A proline sits at the end of a strand in the DUF2241 domain-containing protein from Exophiala, offering its rigid, nonpolar ring to a binder. The loops around it add a mix of greasy side chains, polar ones and exposed backbone. Here a 64-residue minibinder is mutated against that site, with each variant built on the running best. All structures and outcomes come from computation rather than measurement, so they may be mistaken.

The target: MTTTSNSIGETNLSKLLSSLRTTVAPSTYVWITIPNTAATTNIPIPLSSTIMTFHEPATPDHGPSTTLITTLETARTHKLAYQYESRMITCAVHSSLEAVGFLAVLTRVLADKGISCNPVSAYYHDHLFVPVEKVDDAVEVLKGLAGGEGEGEDGLGQ

The starting binder: GEREKRIKEILKEMFAEFAEHYPAYVPYLPGMTASQAIHIFRSTNEEDFSEEFFALLEELEALQ

Modelled complex:
Amino acid sequence: MTTTSNSIGETNLSKLLSSLRTTVAPSTYVWITIPNTAATTNIPIPLSSTIMTFHEPATPDHGPSTTLITTLETARTHKLAYQYESRMITCAVHSSLEAVGFLAVLTRVLADKGISCNPVSAYYHDHLFVPVEKVDDAVEVLKGLAGGEGEGEDGLGQ
Amino acid sequence: GEREKRIKEILKEMFAEFAEHYPAYVPYLPGMTASQAIHIFRSTNEEDFSEEFFALLEELEALQ
């Protein structure tokens, strides 16, 4: 049986890595916690003003909270406390939610170079948030994974 | 005990000043633990707080 359905994305690790292309979103993003929230809609800004919300259940250390990712400008406009000024690198391959090893490889090569990475594995793509001062290095590390002749933004060949 | 009482006193005072600068947080301040408050206070990127606010923050961290 061949792989006949492409609606669920690619699972082959070698194909994911060899076809990896990245784009960097133009905005600077930040990470915010809103404490004591029962649901993601109980936040102090419109949901449409965030790129990501995640409802964190209570832990022994604190009650439930909501993690937000917004642009730096949005956080400043709404006077929200934030951390981790970052750029978002989108991995252009359509990885399956069931794929094994792809994110592990990406995060490992970044970690080997001392680059902090906070991934968001969305429905169609993995998105990597890295510190603003490390984004160029992160892109170079990720380009190296495409196997010498990149099929991404600027290829490794001459 | 006395530690918990001091923590509550510190938080009450710090929340009053914090709310002036970060009014969006006012509905969420009740029930915040000292640990949560410290993380949020240290996440601020503005230097508008008083010297007393930062002194209380150091004291709060030491009581943890």

That proline is the target's Pro35, and at the start the binder's Tyr25, Tyr28, Met32, Gln36 and Ile40 gather around it. The binder also meets a target loop running from Lys79 to Gln83.

## Tyr25Ile

Can isoleucine stand in for Tyr25 in the binder's second helix? Tyr25Ile ranks far lower than the start. The tyrosine rests against the target's Pro35, Leu80 and Ala81 and hydrogen-bonds to the Ala81 backbone. Isoleucine is shorter and has no hydroxyl, which may be why the variant has no reliable binding pose.

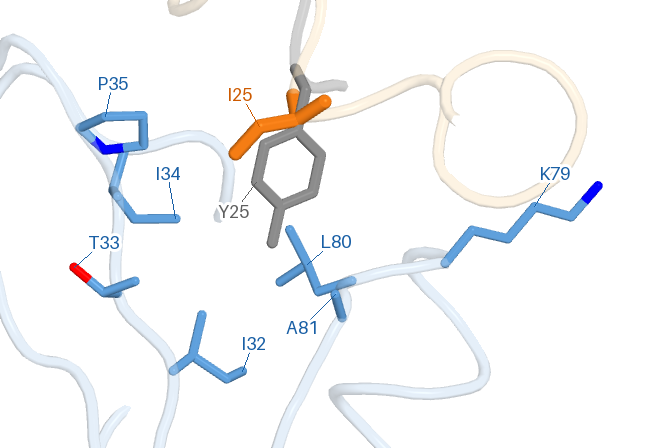
Tyr25Ile, with the old side chain in gray, the new one in orange, and target residues including Pro35, Leu80 and Ala81 in blue. The close-ups each come from a single predicted structure, whose polar contacts are dashed; the text follows the consensus of the predictions, so the two can differ.

## Thr44Ile

What does Thr44Ile do in the loop after the binder's third helix? The modelled interaction is about unchanged, and the start remains the running best. Threonine only grazes the target's Ala81 and isoleucine makes no lasting contact, so little seems to be lost or gained.

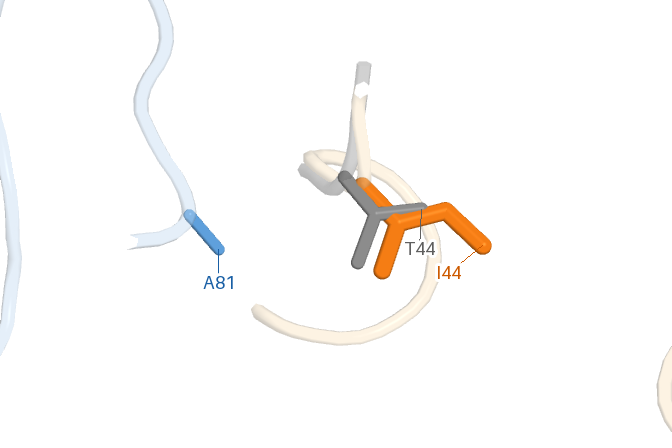
Thr44Ile beside the target's Ala81.

## Asn45Gln

What if the next loop residue grows by one carbon, as in Asn45Gln? The predicted effect is negative. Asn45 lies against the target's Tyr82, whereas with glutamine the binder cannot be placed with confidence. Both side chains are amides, so length or the local loop shape probably matters.

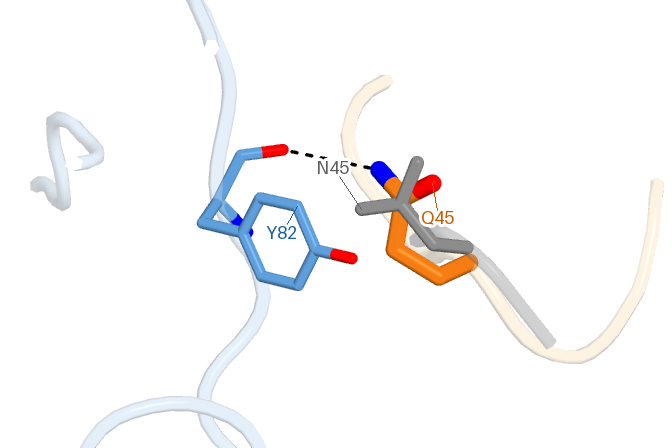
Asn45Gln beside the target's Tyr82.

## Ser43Gly

How does the third helix fare when Ser43Gly removes a side chain? The mutation is predicted to stabilize the complex, and this variant becomes the running best. Serine leans on the target's Ala81, while glycine forms a backbone-to-backbone hydrogen bond with Tyr82. Its small size and flexibility plausibly let the two main chains meet.

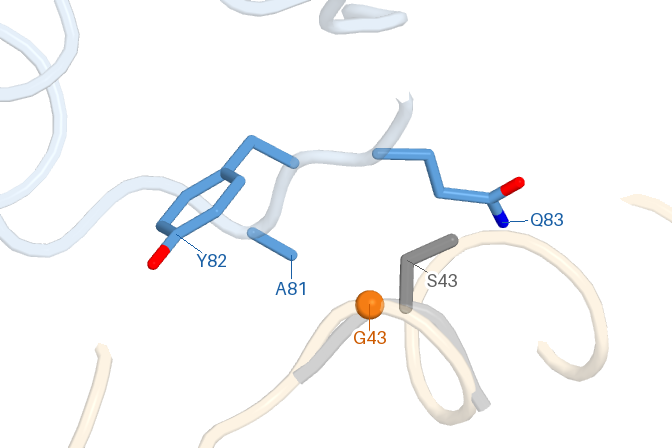
Ser43Gly with the target's Ala81, Tyr82 and Gln83.

## Tyr28Gln

What happens when Tyr28Gln trades a ring for an amide in the second helix? The modelled interaction gets much weaker. Tyr28 covers the target's Ile34, Pro35, Thr37 and Pro44, and its backbone hydrogen-bonds to Asn36. Glutamine keeps Ile34 and Pro35 and bonds to the Asn42 backbone, but loses the rest. Although the binder's Gln36 picks up contact with Pro35, nothing appears to replace the ring's broad surface.

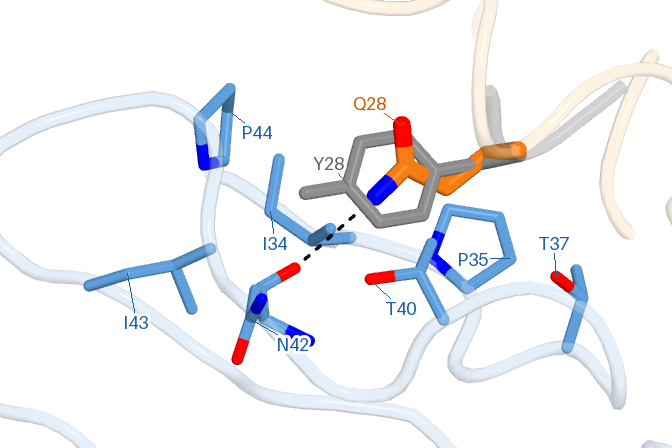
Tyr28Gln among target residues including Ile34, Pro35, Thr37, Asn42 and Pro44.

## Thr44Val

Does it matter if Thr44Val swaps a hydroxyl for a methyl in the binder's loop? The variant ranks higher, and Val44 joins Gly43 in the running best. Both residues merely brush the target's Ala81, so the contacts do not explain the gain. Isoleucine was tried before Gly43 arrived, which makes the two substitutions hard to compare.

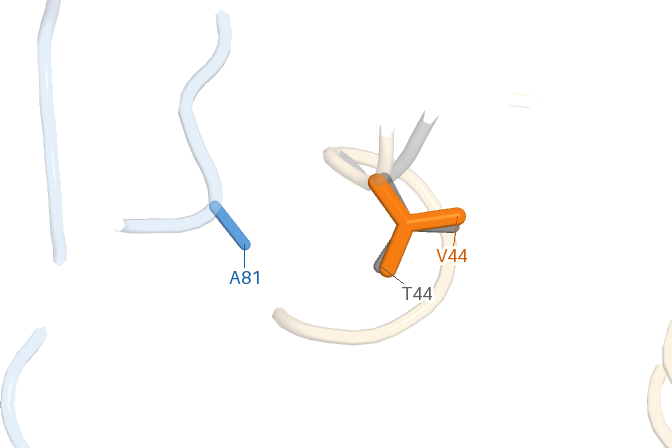
Thr44Val beside the target's Ala81.

## Tyr22Trp

How does a bigger ring, Tyr22Trp, suit the loop between the binder's first two helices? It is predicted to be very harmful. Tryptophan meets the same target residues as tyrosine (Lys79, Leu80 and Ala81), and the binder's Tyr28 and Pro30 even gain contacts around the target's Asn36 and Thr37. The contacts leave the drop unexplained, though the bulkier ring may fit awkwardly.

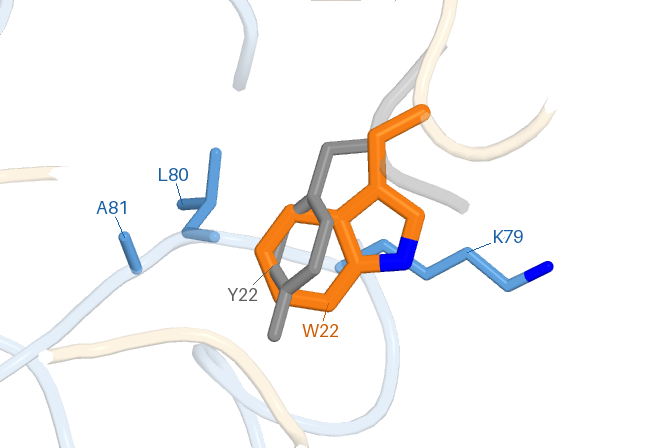
Tyr22Trp with the target's Lys79, Leu80 and Ala81.

## His21Asn and Gln36Glu

What comes of pairing His21Asn in the first helix with Gln36Glu in the third? The predicted effect is positive, and both enter the running best. Position 21 hardly reaches the target's Lys79 before or after. Glu36 gives up the target's Pro35, stays against His62 and adds a hydrogen bond to the Gly63 backbone, a natural role for a carboxylate. Elsewhere, the binder's Asp48 gains a salt bridge with Lys79. The new polar contacts may account for the result, but neither mutation can be credited alone.

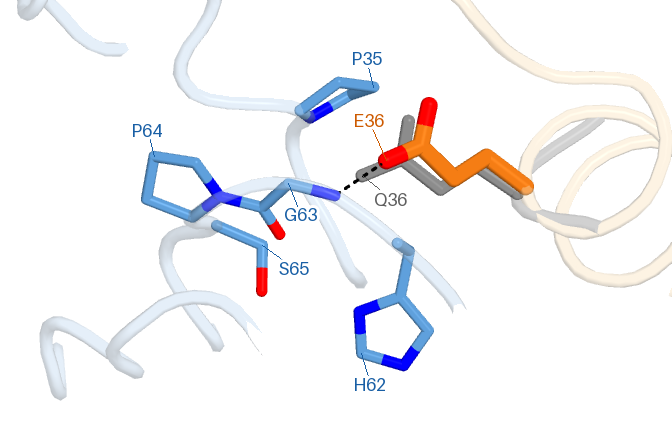
Gln36Glu with target residues including Pro35, His62 and Gly63.

## Tyr22Pro and Pro27Arg

What if Tyr22Pro puts a proline in the loop while Pro27Arg takes one out of the second helix? The pair is predicted to destabilize the complex severely, and no convincing pose emerges. Pro27 only skims the target's Thr37, whereas Tyr22 lies along Lys79 to Ala81. The lost ring is a likely suspect, but either mutation could also reshape the backbone.

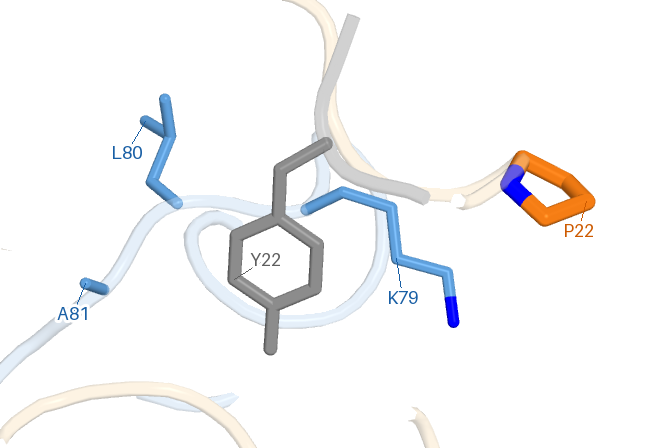
Tyr22Pro, laid onto the earlier design's pose, with the target's Lys79, Leu80 and Ala81.

## Tyr25Trp

Is there room for Tyr25Trp in the second helix? This variant ranks far below the running best. Tyr25 touches the target's Leu80 and bonds to the Ala81 backbone. Tryptophan spreads across Ile32, Ile34, Leu80 and Ala81, but its hydrogen bond goes to the Lys79 backbone, and the binder's Ile40 loses the target's Thr33. Touching more residues need not mean fitting better, and the larger ring may nudge the interface out of line.

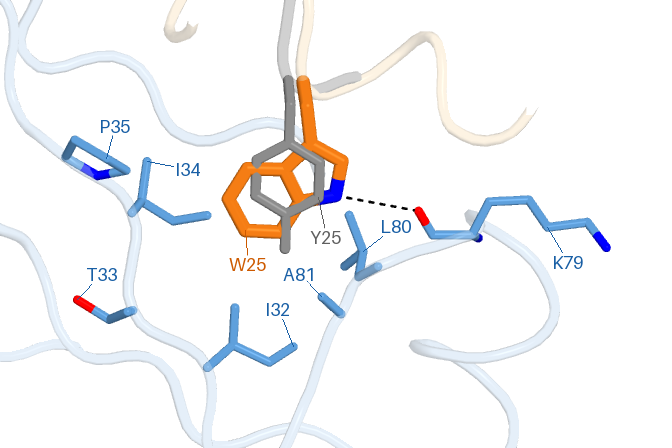
Tyr25Trp among target residues including Ile32, Ile34, Lys79, Leu80 and Ala81.

## His39Ala

What follows when His39Ala trims a side chain in the third helix? The mutation is predicted to be harmless, but it brings no gain and the running best keeps histidine. His39 uses its backbone to hydrogen-bond with the target's Gln83, while alanine has no persistent contact. That bond apparently contributes little.

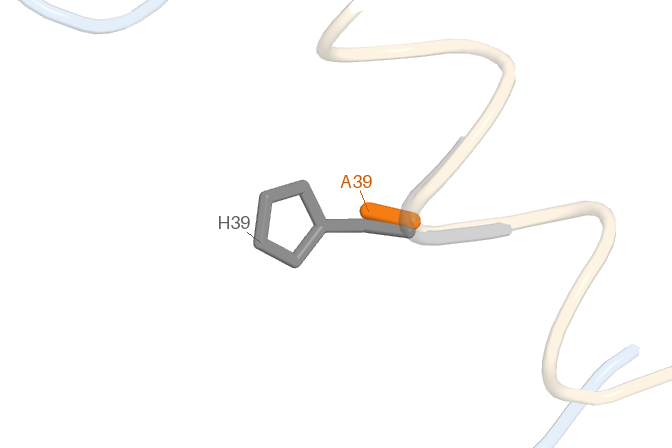
His39Ala, with no target residue close enough to be drawn.

## Tyr22Asp

Can the binder's loop take a negative charge through Tyr22Asp? The predicted effect is strongly negative. Aspartate might in principle pair with the target's Lys79, yet the binder finds no dependable pose. A short, charged side chain is probably a poor substitute for a ring lying across Lys79, Leu80 and Ala81.

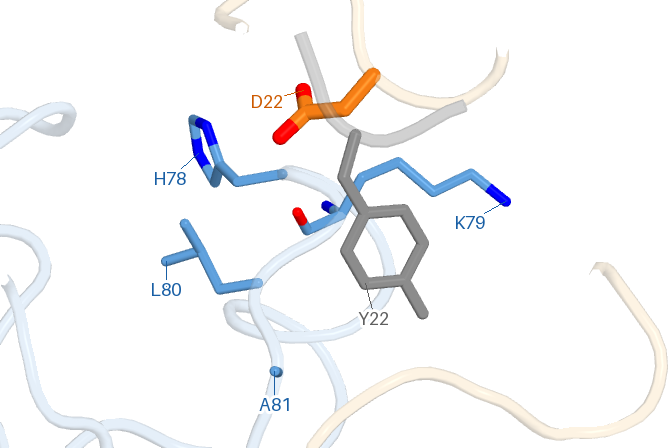
Tyr22Asp, laid onto the earlier design's pose, with the target's His78, Lys79, Leu80 and Ala81.

## Asn21His and Glu36Asn

How do the first and third helices respond to Asn21His with Glu36Asn? The modelled interaction gets weaker. Position 21 stays at the fringe of the target's Lys79. Asn36 keeps the bond to the Gly63 backbone but no longer rests on His62, which now hydrogen-bonds to the binder's Ser35. The salt bridge from the binder's Asp48 to Lys79 also disappears. These losses could explain the result, though the two mutations cannot be separated.

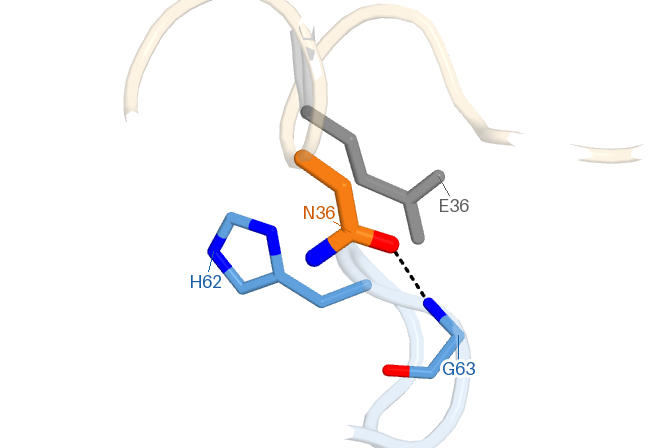
Glu36Asn with the target's His62 and Gly63.

## Asn21Leu and Val44Ala

What about Asn21Leu in the first helix together with Val44Ala in the loop? The combination ranks much lower. Old and new residues alike make only glancing contact, position 21 with the target's Lys79 and position 44 with Ala81. The contacts offer no explanation, and the cause may lie within the binder itself.

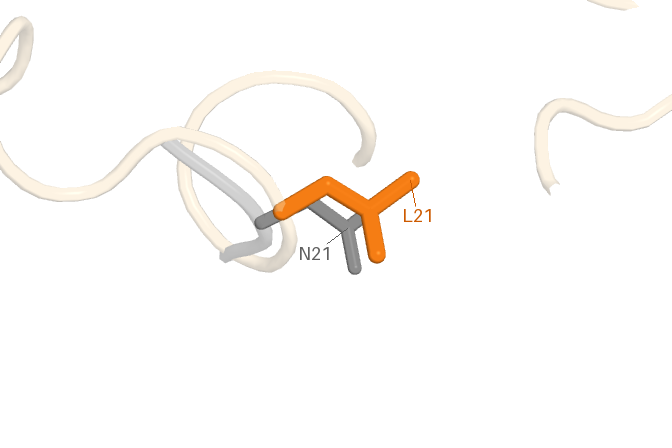
Asn21Leu, with no target residue near enough to be drawn.

## Ala24Met and Asp48Pro

Where do Ala24Met in the second helix and Asp48Pro in the loop after the third lead? Together they are predicted to destabilize the complex greatly. Methionine settles against the target's Pro44 and His78, which alanine scarcely reaches, and the binder's Tyr28 and Pro30 gain contacts around the target's Asn36 and Thr37. Proline, however, forfeits the salt bridge to Lys79 and restricts the loop's backbone. That may outweigh the gains, although methionine could share the blame.

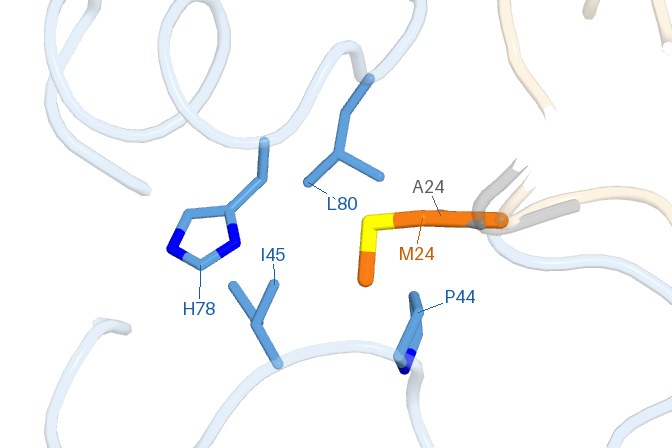
Ala24Met with the target's Pro44, Ile45, His78 and Leu80.

## Tyr22Lys and Tyr28Gly

What do Tyr22Lys in the loop and Tyr28Gly in the second helix do together? The modelled interaction gets far weaker, with no trustworthy pose. Tyr22 normally lines the target's Lys79 to Ala81, while Tyr28 covers Ile34, Pro35 and Pro44 and bonds to the Asn42 backbone. Losing both rings probably removes too much contact surface, in keeping with the single mutations at these positions.

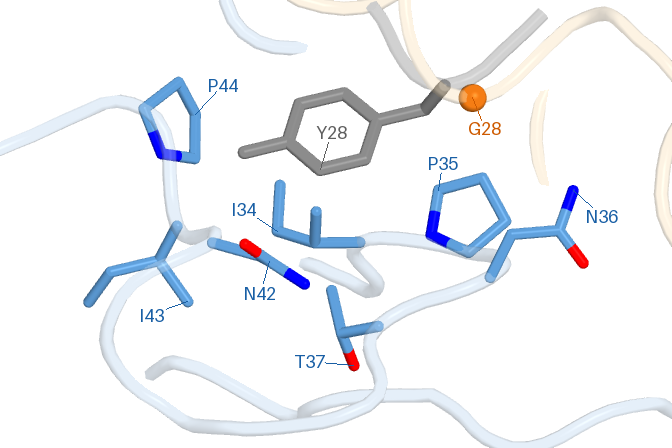
Tyr28Gly among target residues including Ile34, Pro35, Asn42 and Pro44.

## What this target wants

The best design overall carries His21Asn, Gln36Glu, Ser43Gly and Thr44Val. It ranks far higher than the start, and its interface is predicted with confidence.

Its sequence: GEREKRIKEILKEMFAEFAENYPAYVPYLPGMTASEAIHIFRGVNEEDFSEEFFALLEELEALQ

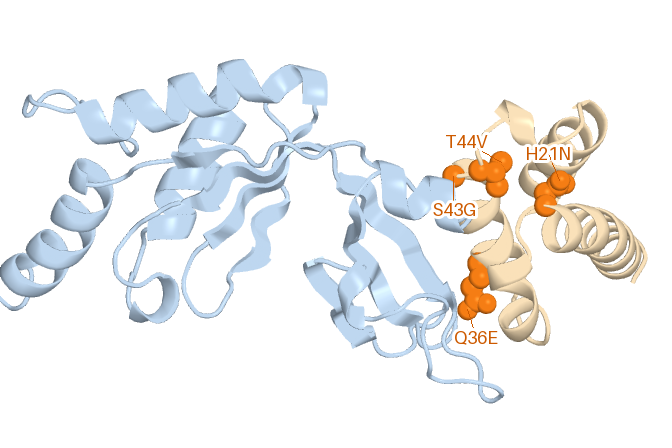
The whole final complex, with the target in pale blue, the binder in pale orange and the side chains that differ from the start as orange spheres.

The predictions favor an interface built on three binder tyrosines. Tyr22 lies along the target's Lys79 to Ala81, Tyr25 touches Leu80 and bonds to the Ala81 backbone, and Tyr28 covers Ile34, Pro35 and Pro44 while bonding to the Asn42 backbone. Every variant that replaces one of them ranks far lower, even with tryptophan at 22 or 25. The binder's nonpolar Met32 and Ile40 complete the cover over Pro35, though neither is tested by mutation.

Around that core, the predictions favor glycine at binder position 43, where the backbone meets the target's Tyr82, and valine at 44, for reasons the contacts do not reveal. They also favor a design with Asn21 and two acidic residues: Glu36 by the target's His62 and Gly63, and Asp48 opposite Lys79. The evidence for those three comes only from paired mutations. The side chain of His39 looks dispensable.

The changes to avoid, on these predictions, are shrinking, enlarging or charging the tyrosines, lengthening Asn45 to glutamine, and probably anything that breaks the salt bridge to the target's Lys79.